Editing a minibinder against PurS

The binder covered a patch of PurS made of an exposed β-strand, the helix beside it and several nearby loops. The target, from Thermomicrobiales, was the PurS subunit of phosphoribosylformylglycinamidine synthase, an enzyme of purine biosynthesis. Every structure and every effect on binding here came from a prediction model, so they are informed guesses and not measurements.

The target sequence: MKGDSLGRQPWIIEAEIMPRSGVNDPQGEAVMSGLHALGFSGATRVRCGTVIRIETVASSEADAIRQGTEMCERLLANPVIEQYVVSASLATAASR

The starting binder, 91 residues long: VSEEEYYITESFLRRGADGSAILTVVVVDASGRFYAYASRLSDFAAAVARSGDPVLAALVRSAESLDLKERYNLSEFNGEKARFPLREFLR

This is the structural model for those sequences.
Amino acid sequence: MKGDSLGRQPWIIEAEIMPRSGVNDPQGEAVMSGLHALGFSGATRVRCGTVIRIETVASSEADAIRQGTEMCERLLANPVIEQYVVSASLATAASR
Amino acid sequence: VSEEEYYITESFLRRGADGSAILTVVVVDASGRFYAYASRLSDFAAAVARSGDPVLAALVRSAESLDLKERYNLSEFNGEKARFPLREFLR
């Protein structure tokens, strides 16, 4: 019988957090003004968000997603003004 | 722009700190990658209305009919296939 005691593995959780549509984005407005001043007059909409990457241990991708979702709900995002996408990947050490 | 199909693996509704309904949908893509998208139910409903996916529309109607007191899993949608344009929902 398989053991649920298989060791947890290192995962990287990525949370992409963006302002809700229709919520003021002063950073995006400031960036757009700067782009216009530099001659990028075709820029008509700028939205700014945050990407947070978190290394953790998890037993599966689904477990990593659950952890990341809880982190966003409890700390990383304010659902009144923000929305987010969480994804996860196994942490990989590059060496050769 | 190609359409991508996702399988819903989990969806649940919870009450946010301000009393609002927050919907989370967990999907898996064709390559086996999982994504969890979370937003206010009203924002999700608007995005689904624009994209037109019938599975997601049914999920929204089911979620809107709940008198949410605490977290509720919409397990009837697990395994359903939907067009879920994640980038569109973040824009």

In the starting model, the binder's third strand lay along the target's, with binder A36 and A38 making backbone hydrogen bonds to target V86 and Y84. Around this pairing, the binder reached E61, I65 and E73 on the target's helix, and R20, R45, P79 and V80 in its loops. Each design below made one edit to the parent sequence, meaning the best design up to that point, and was compared with it.

1. The way I see it, Y37→I was a predicted gain for binding. This position on the binder's third strand rested against target V85, first as tyrosine and then as isoleucine, so the contacts alone did not explain the gain. Isoleucine is β-branched and favors strands, which may have steadied the backbone between the pairing residues A36 and A38. The edit joined the parent sequence.

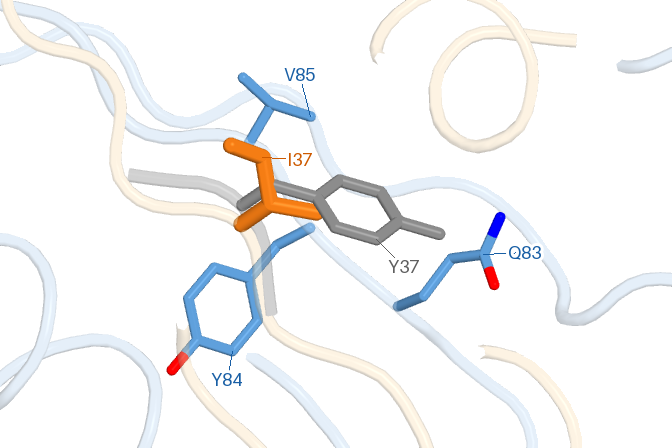
Y37→I beside target Q83, Y84 and V85, with the old side chain in gray, the new one in orange and the target's residues in blue. Only one of the repeated predictions is pictured each time, with dashes for its possible hydrogen bonds; the discussion ignores those that don't recur across predictions.

2. For the G16→A variant, the computed strength of binding grew. Glycine, in the binder's first strand, had made no lasting contact with the target, whereas alanine's methyl group reached the ring of target P79. Elsewhere, binder R71 formed a salt bridge with target E73, and binder F89 settled against target Q83, regaining a backbone hydrogen bond seen in the starting model. A small nonpolar contact and a less flexible strand could both have helped. A16 was carried forward.

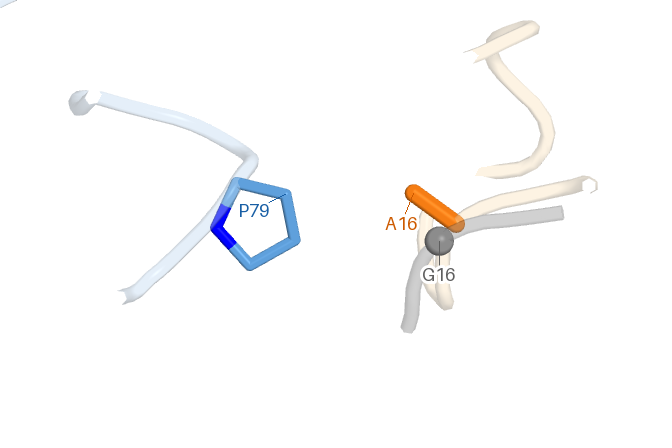
G16→A next to target P79.

3. With F34→A, the modelled affinity of the binder for the target rose. The phenylalanine, on the third strand, had lain against E61, A62 and I65 of the target's helix. Alanine touched only E61 but preserved the backbone hydrogen bond to it, while neighboring binder R33 lost its salt bridge to that same glutamate. The shrinking set of contacts offered no direct explanation, though the ring may have been too bulky for the strand to sit comfortably beside the helix. The parent sequence now held I37, A16 and A34.

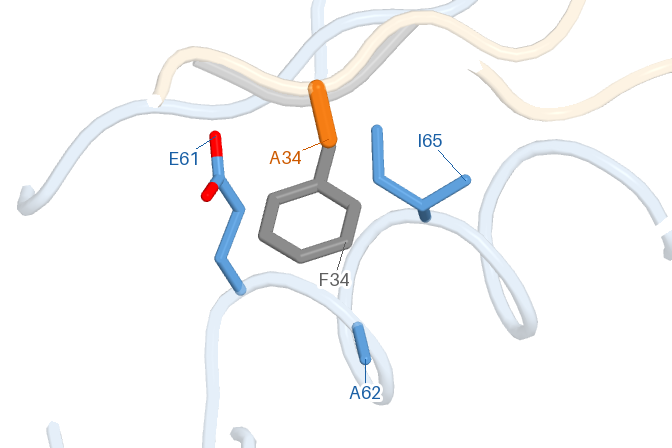
F34→A alongside target E61, A62 and I65.

4. Per the model, D18→P probably lowered affinity for the target by a wide margin. Aspartate, in the loop following the binder's first strand, had rested on target V80. Proline found no stable partner, and binder A16 also came away from target P79. Because proline restricts the backbone, it may have reshaped the turn and pulled this stretch off the target's loop. D18 stayed.

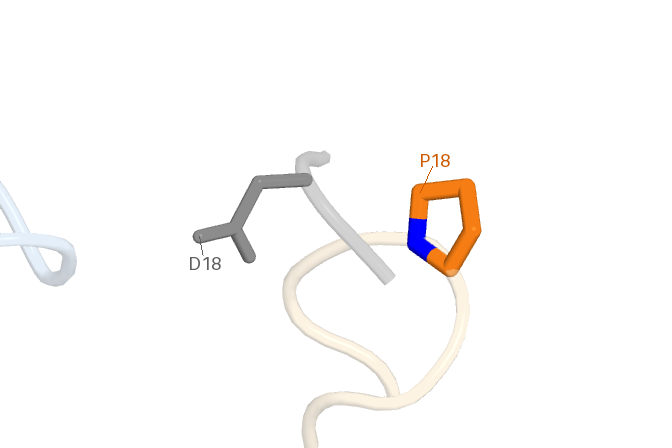
D18→P, with the old binder laid onto the new pose and no target residue close enough to be drawn.

5. All told, the L90→E variant was predicted to bind the target more weakly. Leucine, in the binder's third helix, had touched target V85 and E16. Glutamate gave up the valine and remained beside E16, bringing like charges together. Trading a hydrophobic contact for repulsion was the likely cost, and the leucine was retained.

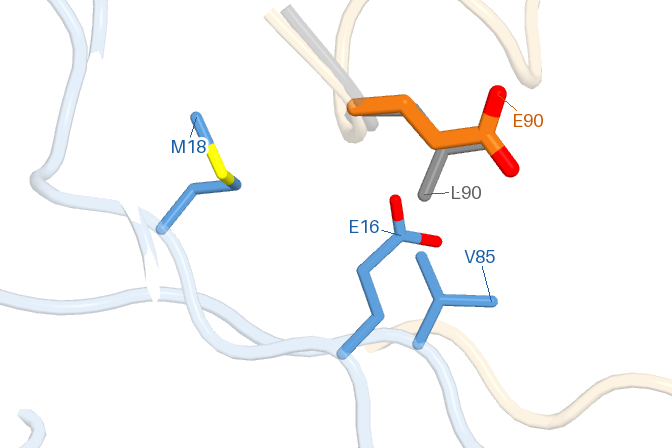
L90→E near target E16, M18 and V85.

6. As I read it, A36→E was a large predicted loss for binding. Alanine had sat in the middle of the strand pairing, its backbone hydrogen-bonded to that of target V86. With glutamate, the model could not place the binder with any confidence, so there were no new contacts to trust. A long, charged side chain plausibly had no room where the paired strands ran beside the target's helix. The parent sequence kept A36.

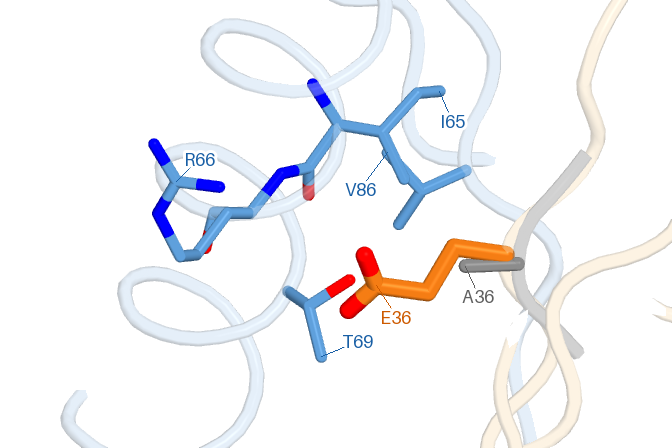
A36→E, with the variant laid onto the earlier design's pose near target I65, R66, T69 and V86.

7. For the R14→M variant, the expected strength of binding shrank sharply. Arginine, on the binder's first strand, had lain against target E73 and formed a salt bridge with it. Methionine is also long and flexible but has no charge to offer a glutamate, and the variant yielded no reliable binding arrangement. This suggested that the charge pair helped fix the binder's position. The edit was dropped.

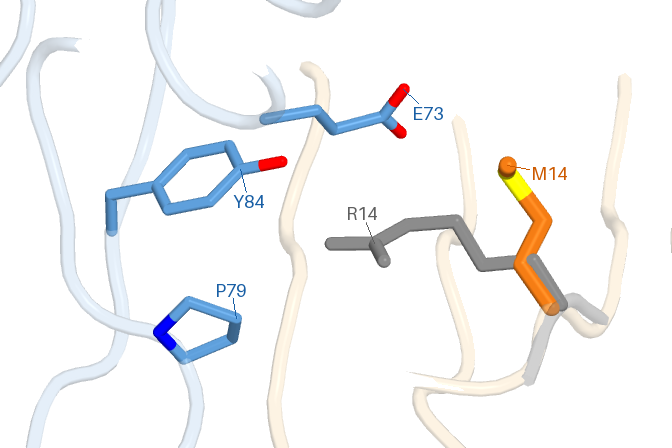
R14→M with target E73, P79 and Y84.

8. With R40→L, the predicted affinity fell. The binder's arginine, on the third strand, had lain against target R20 despite their shared positive charge, and had hydrogen-bonded to the backbone of target P79. Leucine still touched R20 and removed the charge conflict, but it could not make the hydrogen bond. That bond may have been worth more than the repulsion cost, especially with binder D43 nearby to offset the charge. R40 remained.

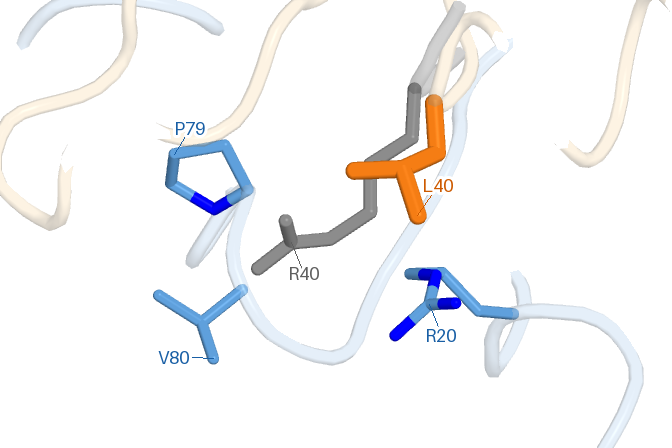
R40→L among target R20, P79 and V80.

9. According to the model, I22→L probably reduced affinity for the target. Both residues, on the binder's second strand, leaned on target P79, so the contacts did not account for the difference. Leucine branches farther from the backbone than isoleucine, and might have fitted the proline ring less well or supported the strand less firmly. The parent sequence was unchanged.

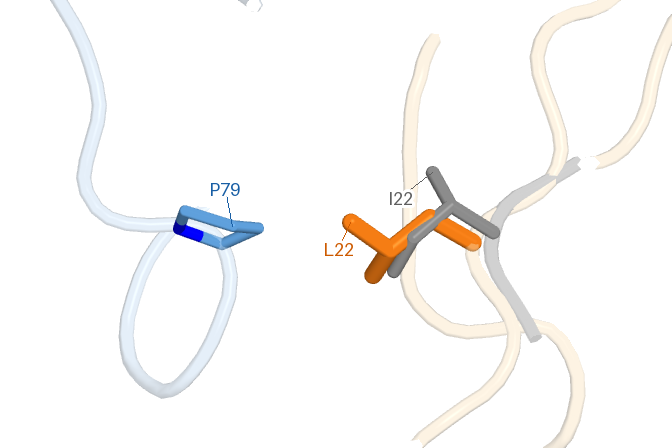
I22→L against target P79.

10. Overall, the D43→E variant was computed to bind the target far more weakly. Aspartate, in the binder's first helix, had formed a salt bridge with target R20, and so did glutamate. Farther off, binder A34 came into contact with target I65, and binder R91 moved away from target R45. None of this obviously explained so large a drop, although the distant changes hinted that the longer side chain had nudged the whole binder. D43 was kept.

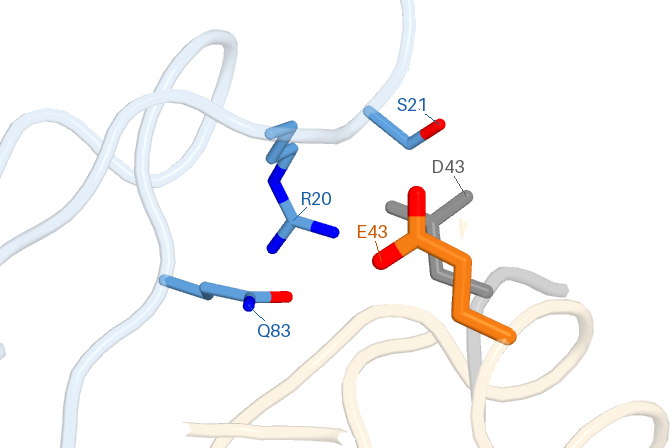
D43→E near target R20, S21 and Q83.

11. To my eye, A34→P was a heavy loss for predicted binding. Proline still touched target E61 and also reached I65, but the backbone hydrogen bond to E61 disappeared. Phenylalanine and alanine had both made that bond, and proline has no amide hydrogen to donate. Taken together, the variants suggested that this strand position needed a free backbone NH and did best with a small side chain. Alanine stayed in place.

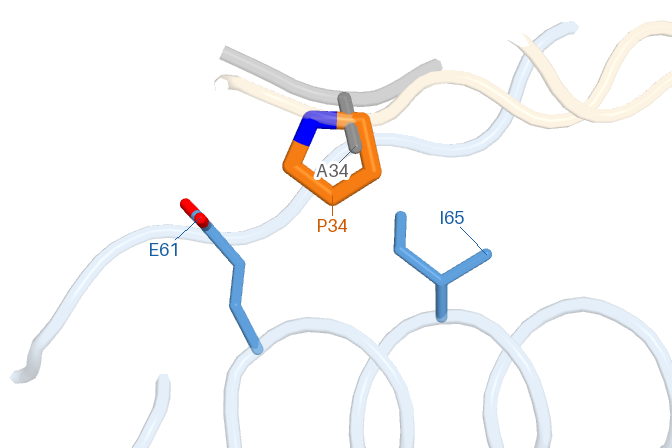
A34→P beside target E61 and I65.

12. For the L86→W variant, the modelled strength of binding persisted at about the same level. Leucine, in the binder's third helix, had touched target V85, and tryptophan did likewise without gaining another partner. The site apparently had room for a larger hydrophobic group but did not reward it. The parent sequence kept its leucine.

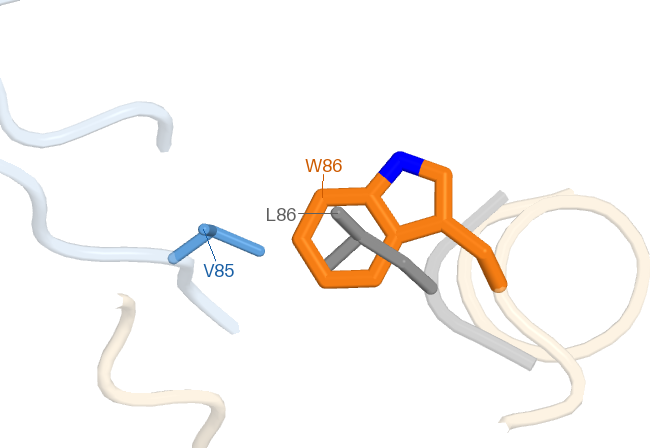
L86→W next to target V85.

13. With S39→T, the binder's computed affinity for the target dropped. In the parent sequence, this third-strand serine had hydrogen-bonded to target Q83. Threonine touched the glutamine without making the bond. It also carries a hydroxyl, so its extra methyl group may have turned that hydroxyl away from its partner. S39 was retained.

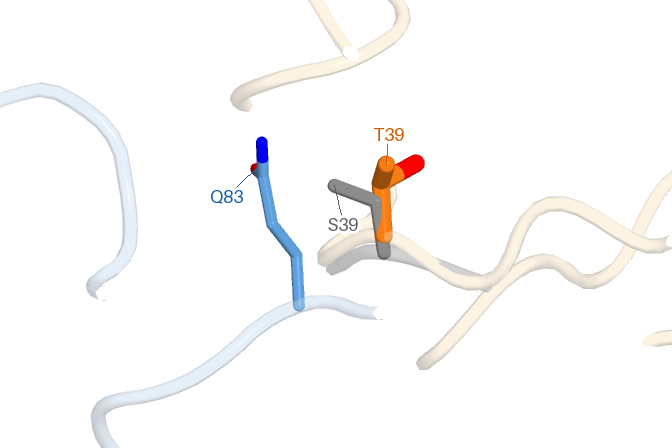
S39→T facing target Q83.

14. In the model's view, R91→L probably boosted affinity for the target. The arginine, at the binder's C-terminus, had sat close to the like charge of target R45. With leucine that repulsion was gone, and the residue's backbone hydrogen-bonded to target R45 and R47. Since the new bonds came from the backbone, the benefit probably lay more in removing a positive charge than in leucine itself. L91 entered the parent sequence.

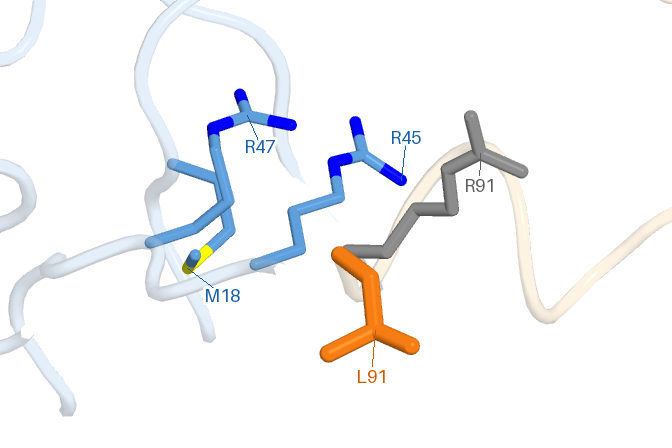
R91→L near target M18, R45 and R47.

15. On balance, the V28→A variant was expected to bind the target about as well as the parent sequence. Neither valine nor alanine at this second-strand position kept up any contact with the target. Trimming the side chain seemed to leave the binding surface undisturbed, and the edit was not adopted.

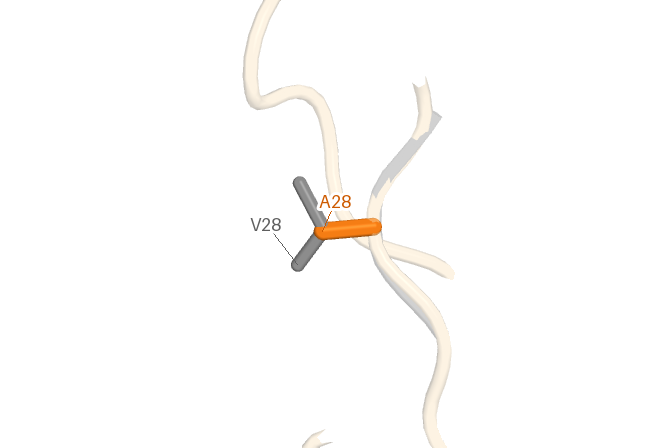
V28→A, with no target residue near enough to be drawn.

16. The way I see it, N73→S was a non-event for predicted binding. This binder loop residue made no consistent contact with the target as either asparagine or serine. Exchanging one small polar group for another gave the interface little to respond to, and N73 stayed.

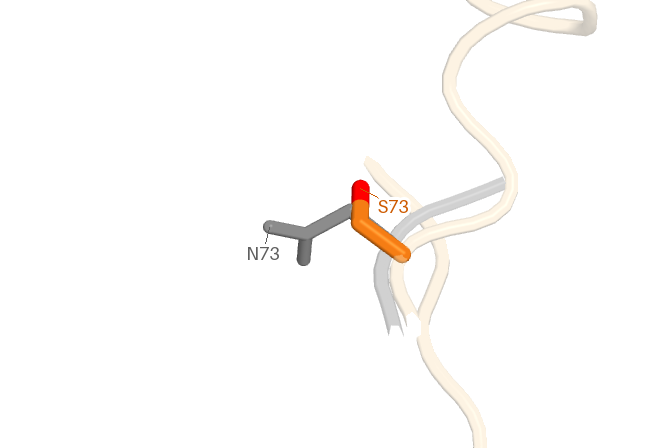
N73→S, with no target residue within drawing range.

The best design overall was design 14, which combined Y37→I, G16→A, F34→A and R91→L. Its modelled interface was a confident one, and it was predicted to bind far better than the starting binder.

The final sequence: VSEEEYYITESFLRRAADGSAILTVVVVDASGRAYAIASRLSDFAAAVARSGDPVLAALVRSAESLDLKERYNLSEFNGEKARFPLREFLL

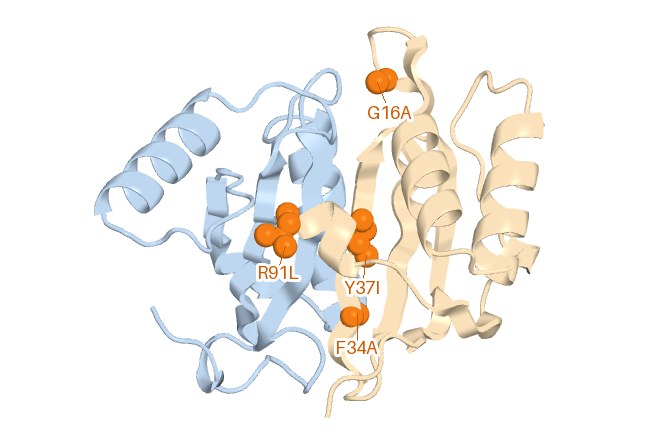
The whole final complex, with the target in pale blue, the binder in pale orange and the side chains that differ from the start as orange spheres.

The predictions favored a binder built around backbone pairing with target Y84 and V86, supplied here by binder A38 and A36. Along that binder strand, they preferred alanine to phenylalanine at 34, where the backbone bonded to target E61, and alanine to glutamate at 36. Target V85 suited hydrophobic neighbors, namely binder Y35, I37, L86 and L90. Target P79 was best met by alanine at binder position 16 and isoleucine at 22, with binder D18 resting on the adjacent V80.

Around this center, the predictions favored specific polar partners: binder R14 for target E73, the short D43 for target R20, S39 for target Q83, and arginine over leucine at binder position 40. An uncharged side chain was preferred at the binder's C-terminus, near target R45 and R47. The things to avoid were proline at binder positions 18 and 34, an acidic side chain at 36 or facing target E16, and the loss of the charge at 14. Even swaps as conservative as I22→L, S39→T and D43→E weakened predicted binding, so exact length and branching appeared to matter as well as chemical class.